Scientist: This site on a DegV family protein combines an exposed strand edge, a hydrophobic patch and a charged rim. How does a 70-residue minibinder satisfy all three?

The target is: MAKSRVAIAVDSTAYIPPGLVKKYNIHVIPQILNWEGESLLDDVDIKPVAFYERLKTAKEMPTTSQPSAGEFHDFFVNITETADSIVGIFVSDDLSGTLDSARTAAKMMGDFPLEIVDSRTTSMGLGFLVLEAARAAEEGLNHLEVAEAVQALIPKMHVLFVVDTLEFLHRGGRIVGSVSFLA

The starting binder is: SDDQLEYFIEQMETIWESLQIGREAGIPLGFIVEMPDDLVKSQSDDLVKKLSGKNPELAKFAQKIIKAMQ

Colleague: Every structure and outcome here is computed, not measured. The binder's strand pairs with the backbone of target H158, L160 and V162. Its first helix lays Y7 and F8 against target M124 and F128, while helices 2 and 3 help cover the target's strand. Each trial edits the best design so far, the parent.

Scientist: Does binding get worse or better with M12Q/R23T/L29W/E34Y?

Colleague: Far worse, the prediction says. In the parent, binder M12 touches target M124, R23 pairs with target D164, L29 meets target Y52, and strand residue E34 hydrogen-bonds to target T121. The variant has no reliable placement, so I can't tell which edit matters.

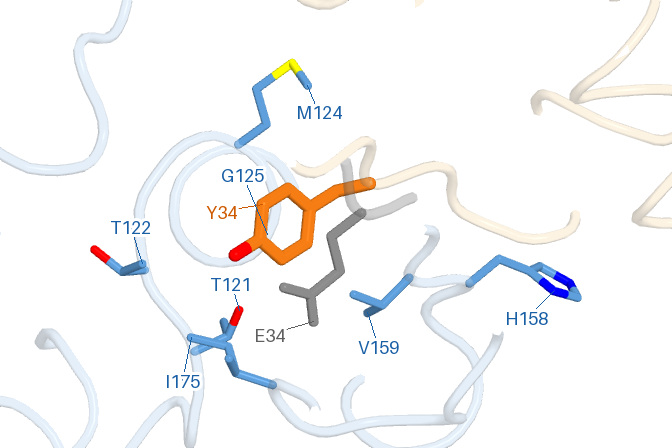
Binder E34Y near target T121, M124 and V159, with the old side chain gray, the new one orange and target residues blue. In every panel, a dashed line is a polar contact in that particular model; the text counts only contacts that most of the models share.

Scientist: I'm worried E10Y/E34F/E57D might wreck binding. Should I be?

Colleague: Yes, binding is predicted to worsen. Binder F34 keeps its hydrophobic neighbors but cannot hydrogen-bond to target T121, and the flanking V33 and M35 lose packing against target V162 and F128. Binder position 10 still touches target P17, and 57 stays off the interface.

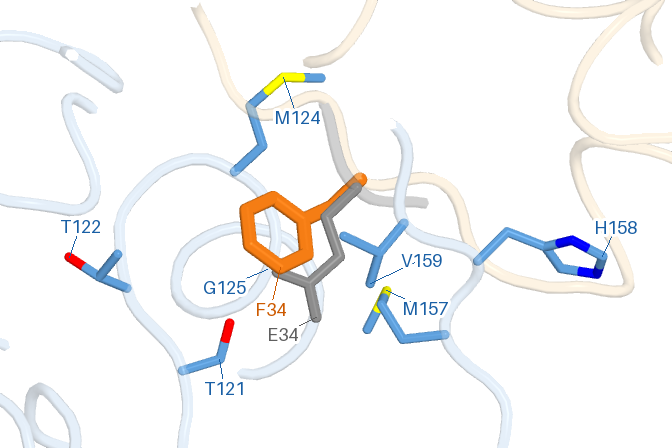
Binder E34F beside target T121, M124 and M157.

Scientist: Does Y7T/E34K/D37E reduce affinity?

Colleague: Yes, predicted affinity falls sharply, and no dependable pose emerges. The parent's Y7 lies among target I16, P17, M124, F128 and L131, hydrogen-bonding to the backbone of A14 and S123. Threonine probably cannot span that pocket, though the other edits may contribute.

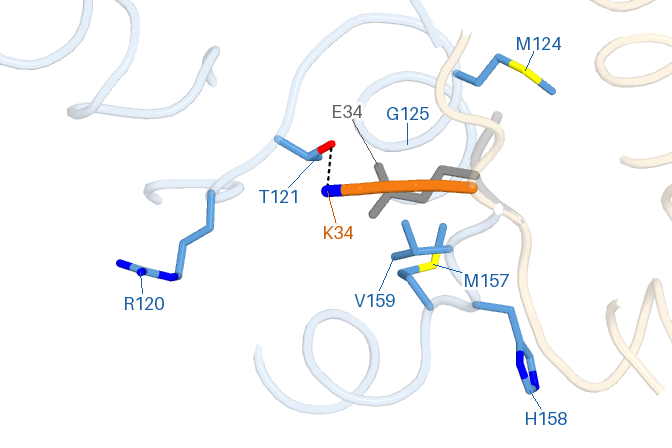
Binder E34K beside target R120, T121 and M124.

Scientist: Is Y7L/I27Y/P28F/F31L worse or better?

Colleague: Much worse, as modelled, with no trustworthy pose. Two loop positions gain rings, while the binder gives up Y7's pocket-filling ring and F31's ring against target Y52. Those losses are plausible causes, but neither is isolated.

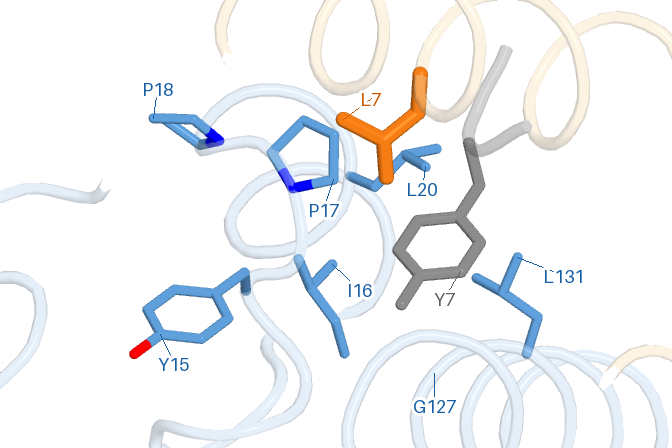
Binder Y7L, laid onto the parent's pose, near target I16, P17 and L131.

Scientist: Should I worry about Q4D/P28R/E57D?

Colleague: No, predicted binding is about the same. Binder D4, in helix 1, adds a salt bridge to target R135, and loop residue R28 reaches target V163. The extra contacts bring no clear gain, so the parent stays.

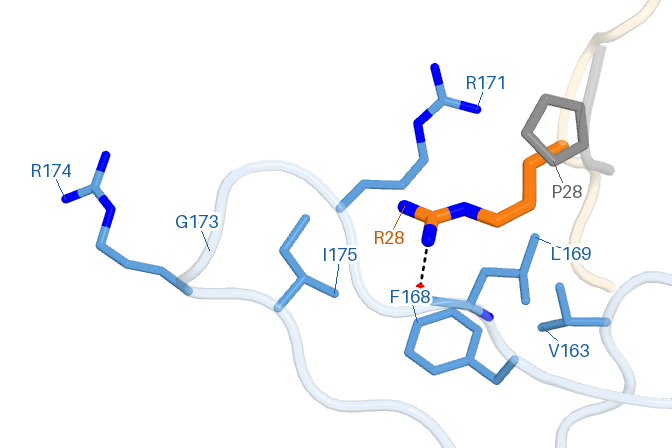
Binder P28R near target V163, F168 and R174.

Scientist: Does A25D/E34K/I65M lower affinity?

Colleague: Yes, computed affinity drops steeply. Binder D25 gains a salt bridge to target K56, but K34, although still bonded to target T121, loses M124 and M157. Binder I21 and L29 also leave target Y52. Lost hydrophobic packing may outweigh the new charge pair.

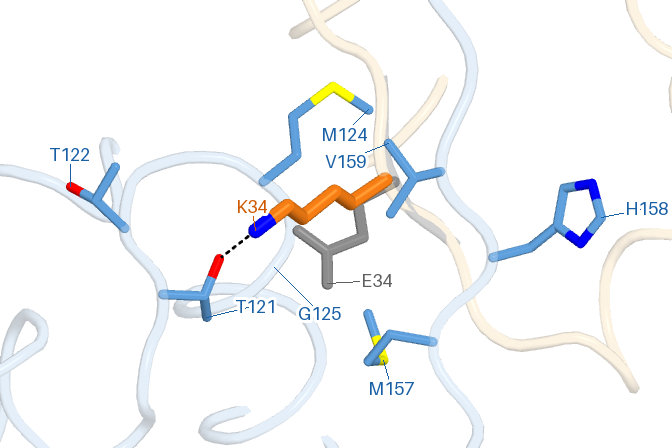
Binder E34K among target T121, G125 and V159.

Scientist: Which way does binding go with Q4D/E10Y/A25G?

Colleague: It is predicted to improve, making this the new parent. Binder D4 and S1 engage target R135, Y10 offers a ring to target P17, and G25 only grazes target K56. Aromatic rings often suit proline, but Q4D and E10Y each appear in earlier trials without a gain, so credit goes to the combination.

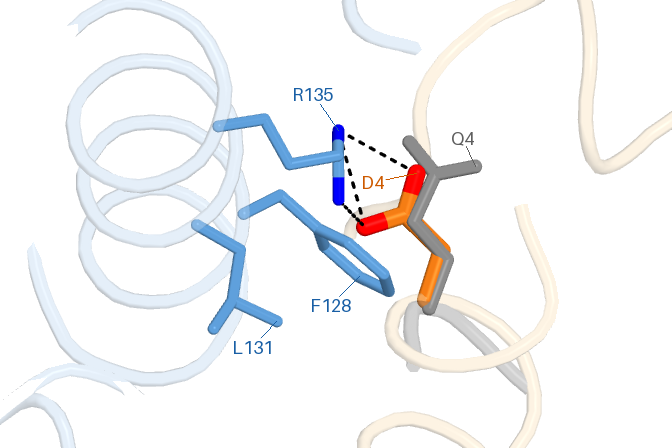
Binder Q4D beside target F128, L131 and R135.

Scientist: Could I32L/E34Q/K64A/M69L spoil binding?

Colleague: No, it seems to leave modelled binding alone, and the parent stays. Binder Q34 keeps the bond to target T121 and adds one to T122's backbone, while L69 still covers target H158 and L160. Binder M35 loses target F128, perhaps offsetting any benefit.

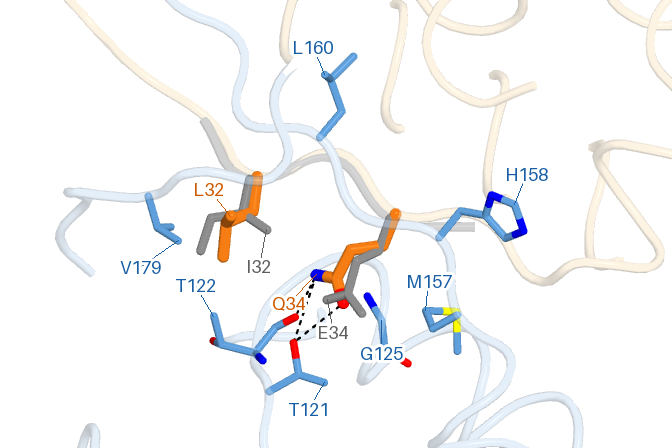
Binder E34Q/I32L near target T121, T122 and V179.

Scientist: Does Q11R/I32L/E34Q/M69L reduce affinity?

Colleague: No, expected affinity holds roughly level, and these edits aren't kept. Binder Q34 and L69 behave as before. In helix 1, R11 swaps glutamine's hydrogen bond to the target's Y15 backbone for one to S123, apparently an even trade.

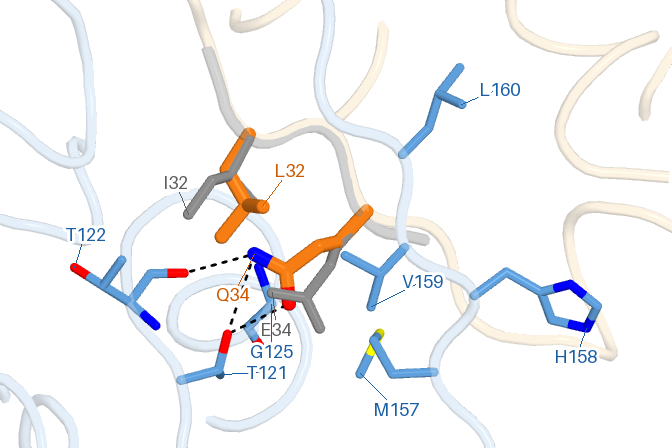
Binder E34Q/I32L near target T121, T122 and V159.

Scientist: Is binding worse or better with P28R/I32L/E34F/V40L?

Colleague: Better, by prediction, and all four edits carry forward. Binder R28 meets target V163, L32 lies against target V159 and F161, and L40 retains target H158. Binder F34 gives up the bond to target T121 but reaches F128, which it misses in the earlier E34F trial. Its value may depend on the accompanying edits.

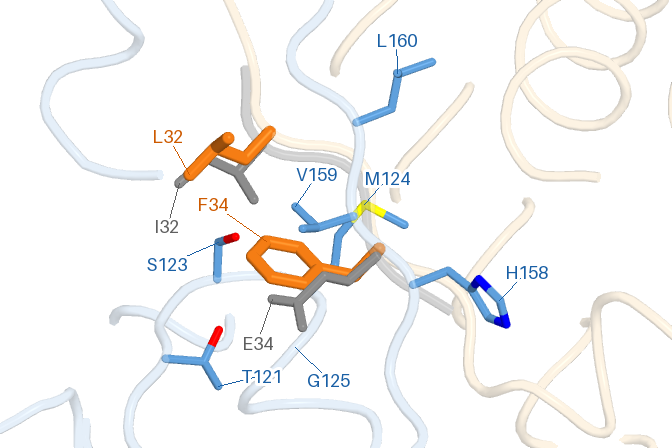
Binder E34F/I32L near target M124, G125 and V159.

Scientist: I'm uneasy about D3E/I21Y/G30F/F34M. Should I be?

Colleague: Yes, binding is predicted to weaken greatly. Binder E3 preserves aspartate's contacts, but Y21 loses target K56 and M34 loses target F128. Binder F30 touches target V163, though replacing glycine might strain the strand. The blame can't be divided.

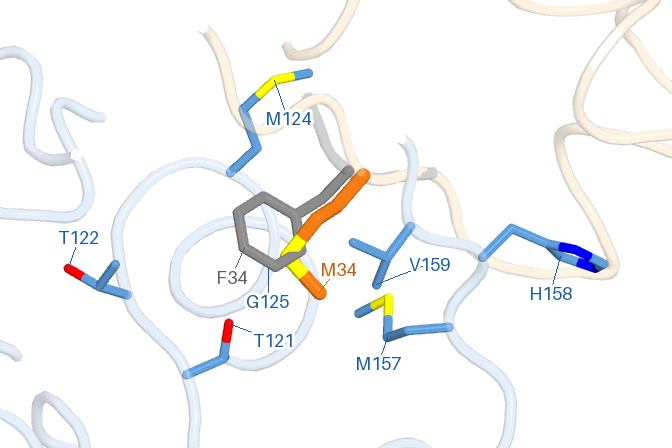
Binder F34M among target T121, M124 and M157.

Scientist: Does Y10R/I15Y/R23E cost affinity?

Colleague: Yes, modelled affinity falls. In helix 1, R10 still touches target P17, Y15 rests on target M124, and position 23 has no lasting contact either way. Binder V33 loses its packing against target V162, but the contacts don't clearly explain the decline.

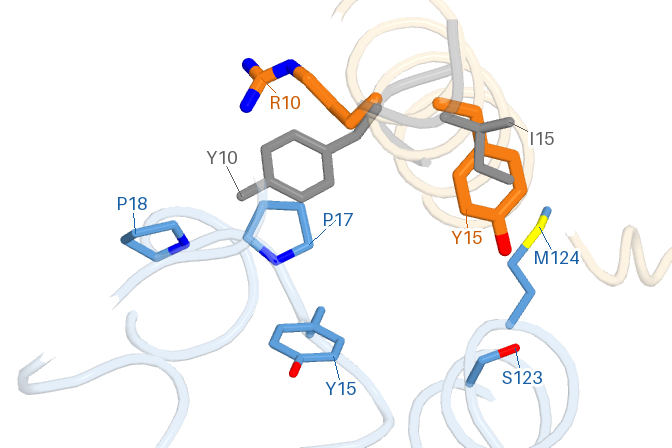
Binder Y10R/I15Y near target P17 and M124.

Scientist: Does S1Y/E6V/L40S/M69Q make binding worse or better?

Colleague: Far worse, as computed. Binder Y1 lets go of target R135, S40 in helix 2 leaves target H158, and Q69 in helix 3 loses target V159 and L160. Polar replacements probably cover that strand poorly.

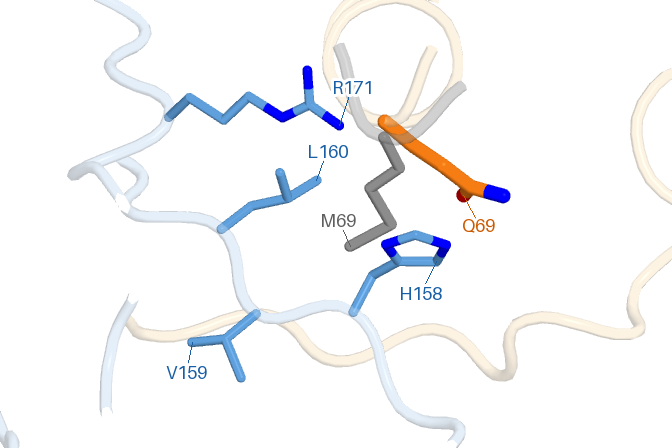
Binder M69Q near target H158, L160 and R171.

Scientist: Is D4E/L40G/I65E cause for concern?

Colleague: Yes, a large loss of binding is predicted. Binder E4 keeps the salt bridge to target R135 but approaches the like-charged E132. Binder G40 has no side chain for target H158, and E65 abandons isoleucine's packing against target L160 and V162. Repulsion and lost coverage could both contribute.

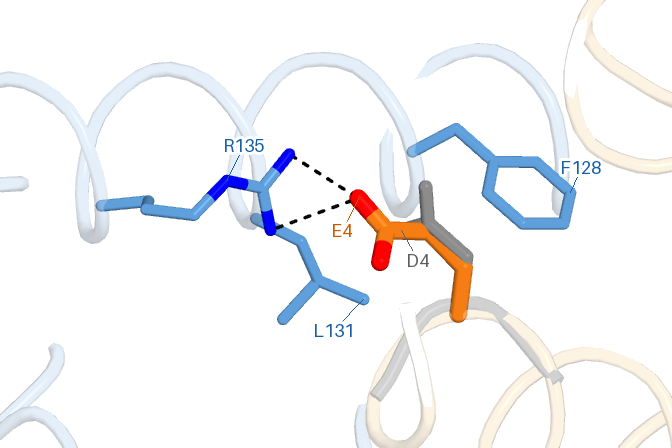
Binder D4E beside target F128, L131 and R135.

Scientist: Does L32Y/V33A/F34L weaken binding?

Colleague: Yes, severely, in the prediction. Binder Y32 keeps leucine's partners. Binder A33 retains its backbone bond to target L160 but loses M124 and V162, while L34 falls short of target F128. That suggests strand pairing needs side-chain packing too.

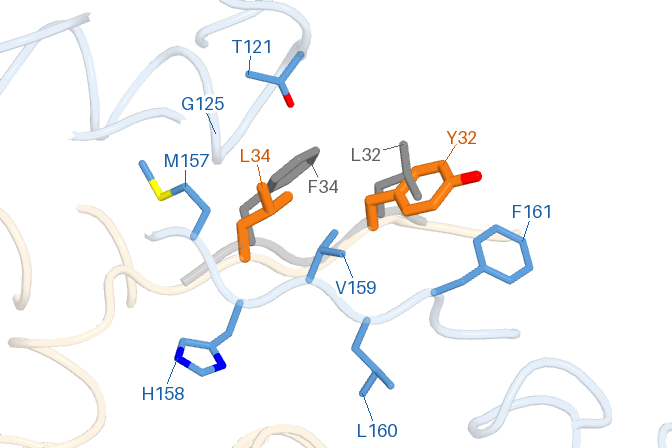
Binder F34L/L32Y near target M157, V159 and F161.

Scientist: Worse or better with D4Y/E6K/I15M/D37S?

Colleague: Much worse is the expectation. Binder Y4 gains target L131 and E132 but forfeits the R135 salt bridge, and binder S1 detaches too. Binder K6 leaves target L20, and S37 keeps hydrogen bonds to target K156 and H158 without aspartate's packing. Several peripheral losses may add up.

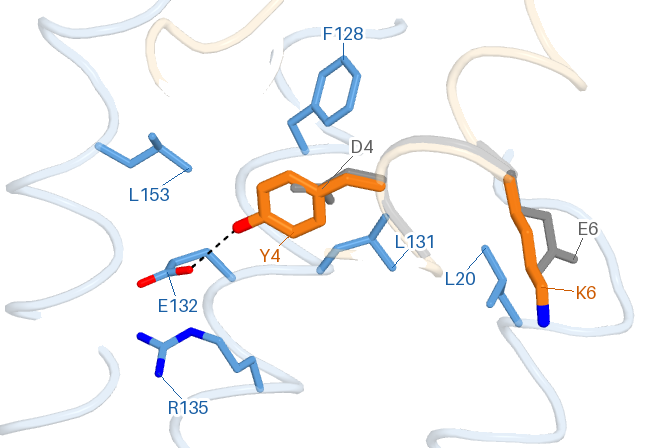
Binder D4Y/E6K near target L20, E132 and R135.

Scientist: Should I fear for binding with E6M/R28Y/F34L/L39W?

Colleague: Yes, it is predicted to be far weaker. Binder Y28 finds target F168 and V176, and binder M6 and W39 keep their positions' partners. However, L34 loses target F128 and M157, and binder D37 and L40 leave target H158, possibly displaced by the bulky tryptophan.

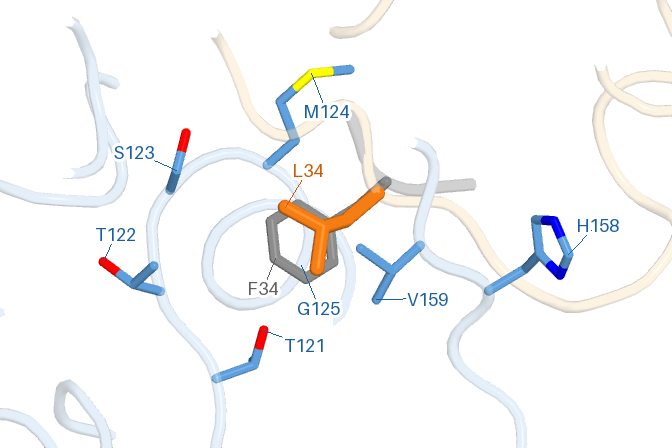
Binder F34L among target M124, G125 and V159.

Scientist: Which design is best overall?

Colleague: The one combining Q4D/E10Y/A25G with P28R/I32L/E34F/V40L. It is predicted to bind far better than the start, with a confidently modelled interface.

Its sequence is: SDDDLEYFIYQMETIWESLQIGREGGIRLGFLVFMPDDLLKSQSDDLVKKLSGKNPELAKFAQKIIKAMQ

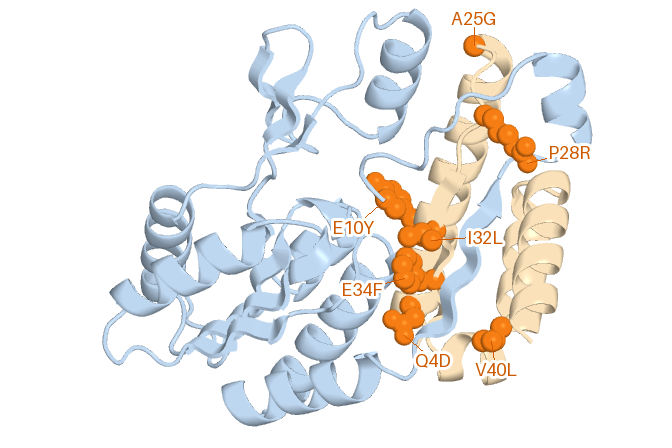
The final complex, with the target pale blue, the binder pale orange and side chains that differ from the start as orange spheres.

Scientist: So what does this target want from a binder?

Colleague: The predictions favor a strand paired with target H158, L160 and V162 and furnished with hydrophobic side chains: binder F31 against target Y52, V33 against target M124 and V162, and F34 reaching target F128. Glutamate or glutamine at binder position 34 offers a polar alternative bonded to target T121. In helix 1, they favor Y7, which combines packing with hydrogen bonds, and short acids at 3 and 4 facing target K23 and R135. Binder L40, I65 and M69 give the target's strand nonpolar cover, while D37 hydrogen-bonds to target H158.

Because the edits come in groups, single-position lessons remain inferences. Still, the predictions argue against shrinking binder Y7 or V33, putting lysine at 34, replacing F34 with leucine or methionine, extending the acid at 4 toward target E132, or placing tiny or polar residues at binder positions 40, 65 and 69.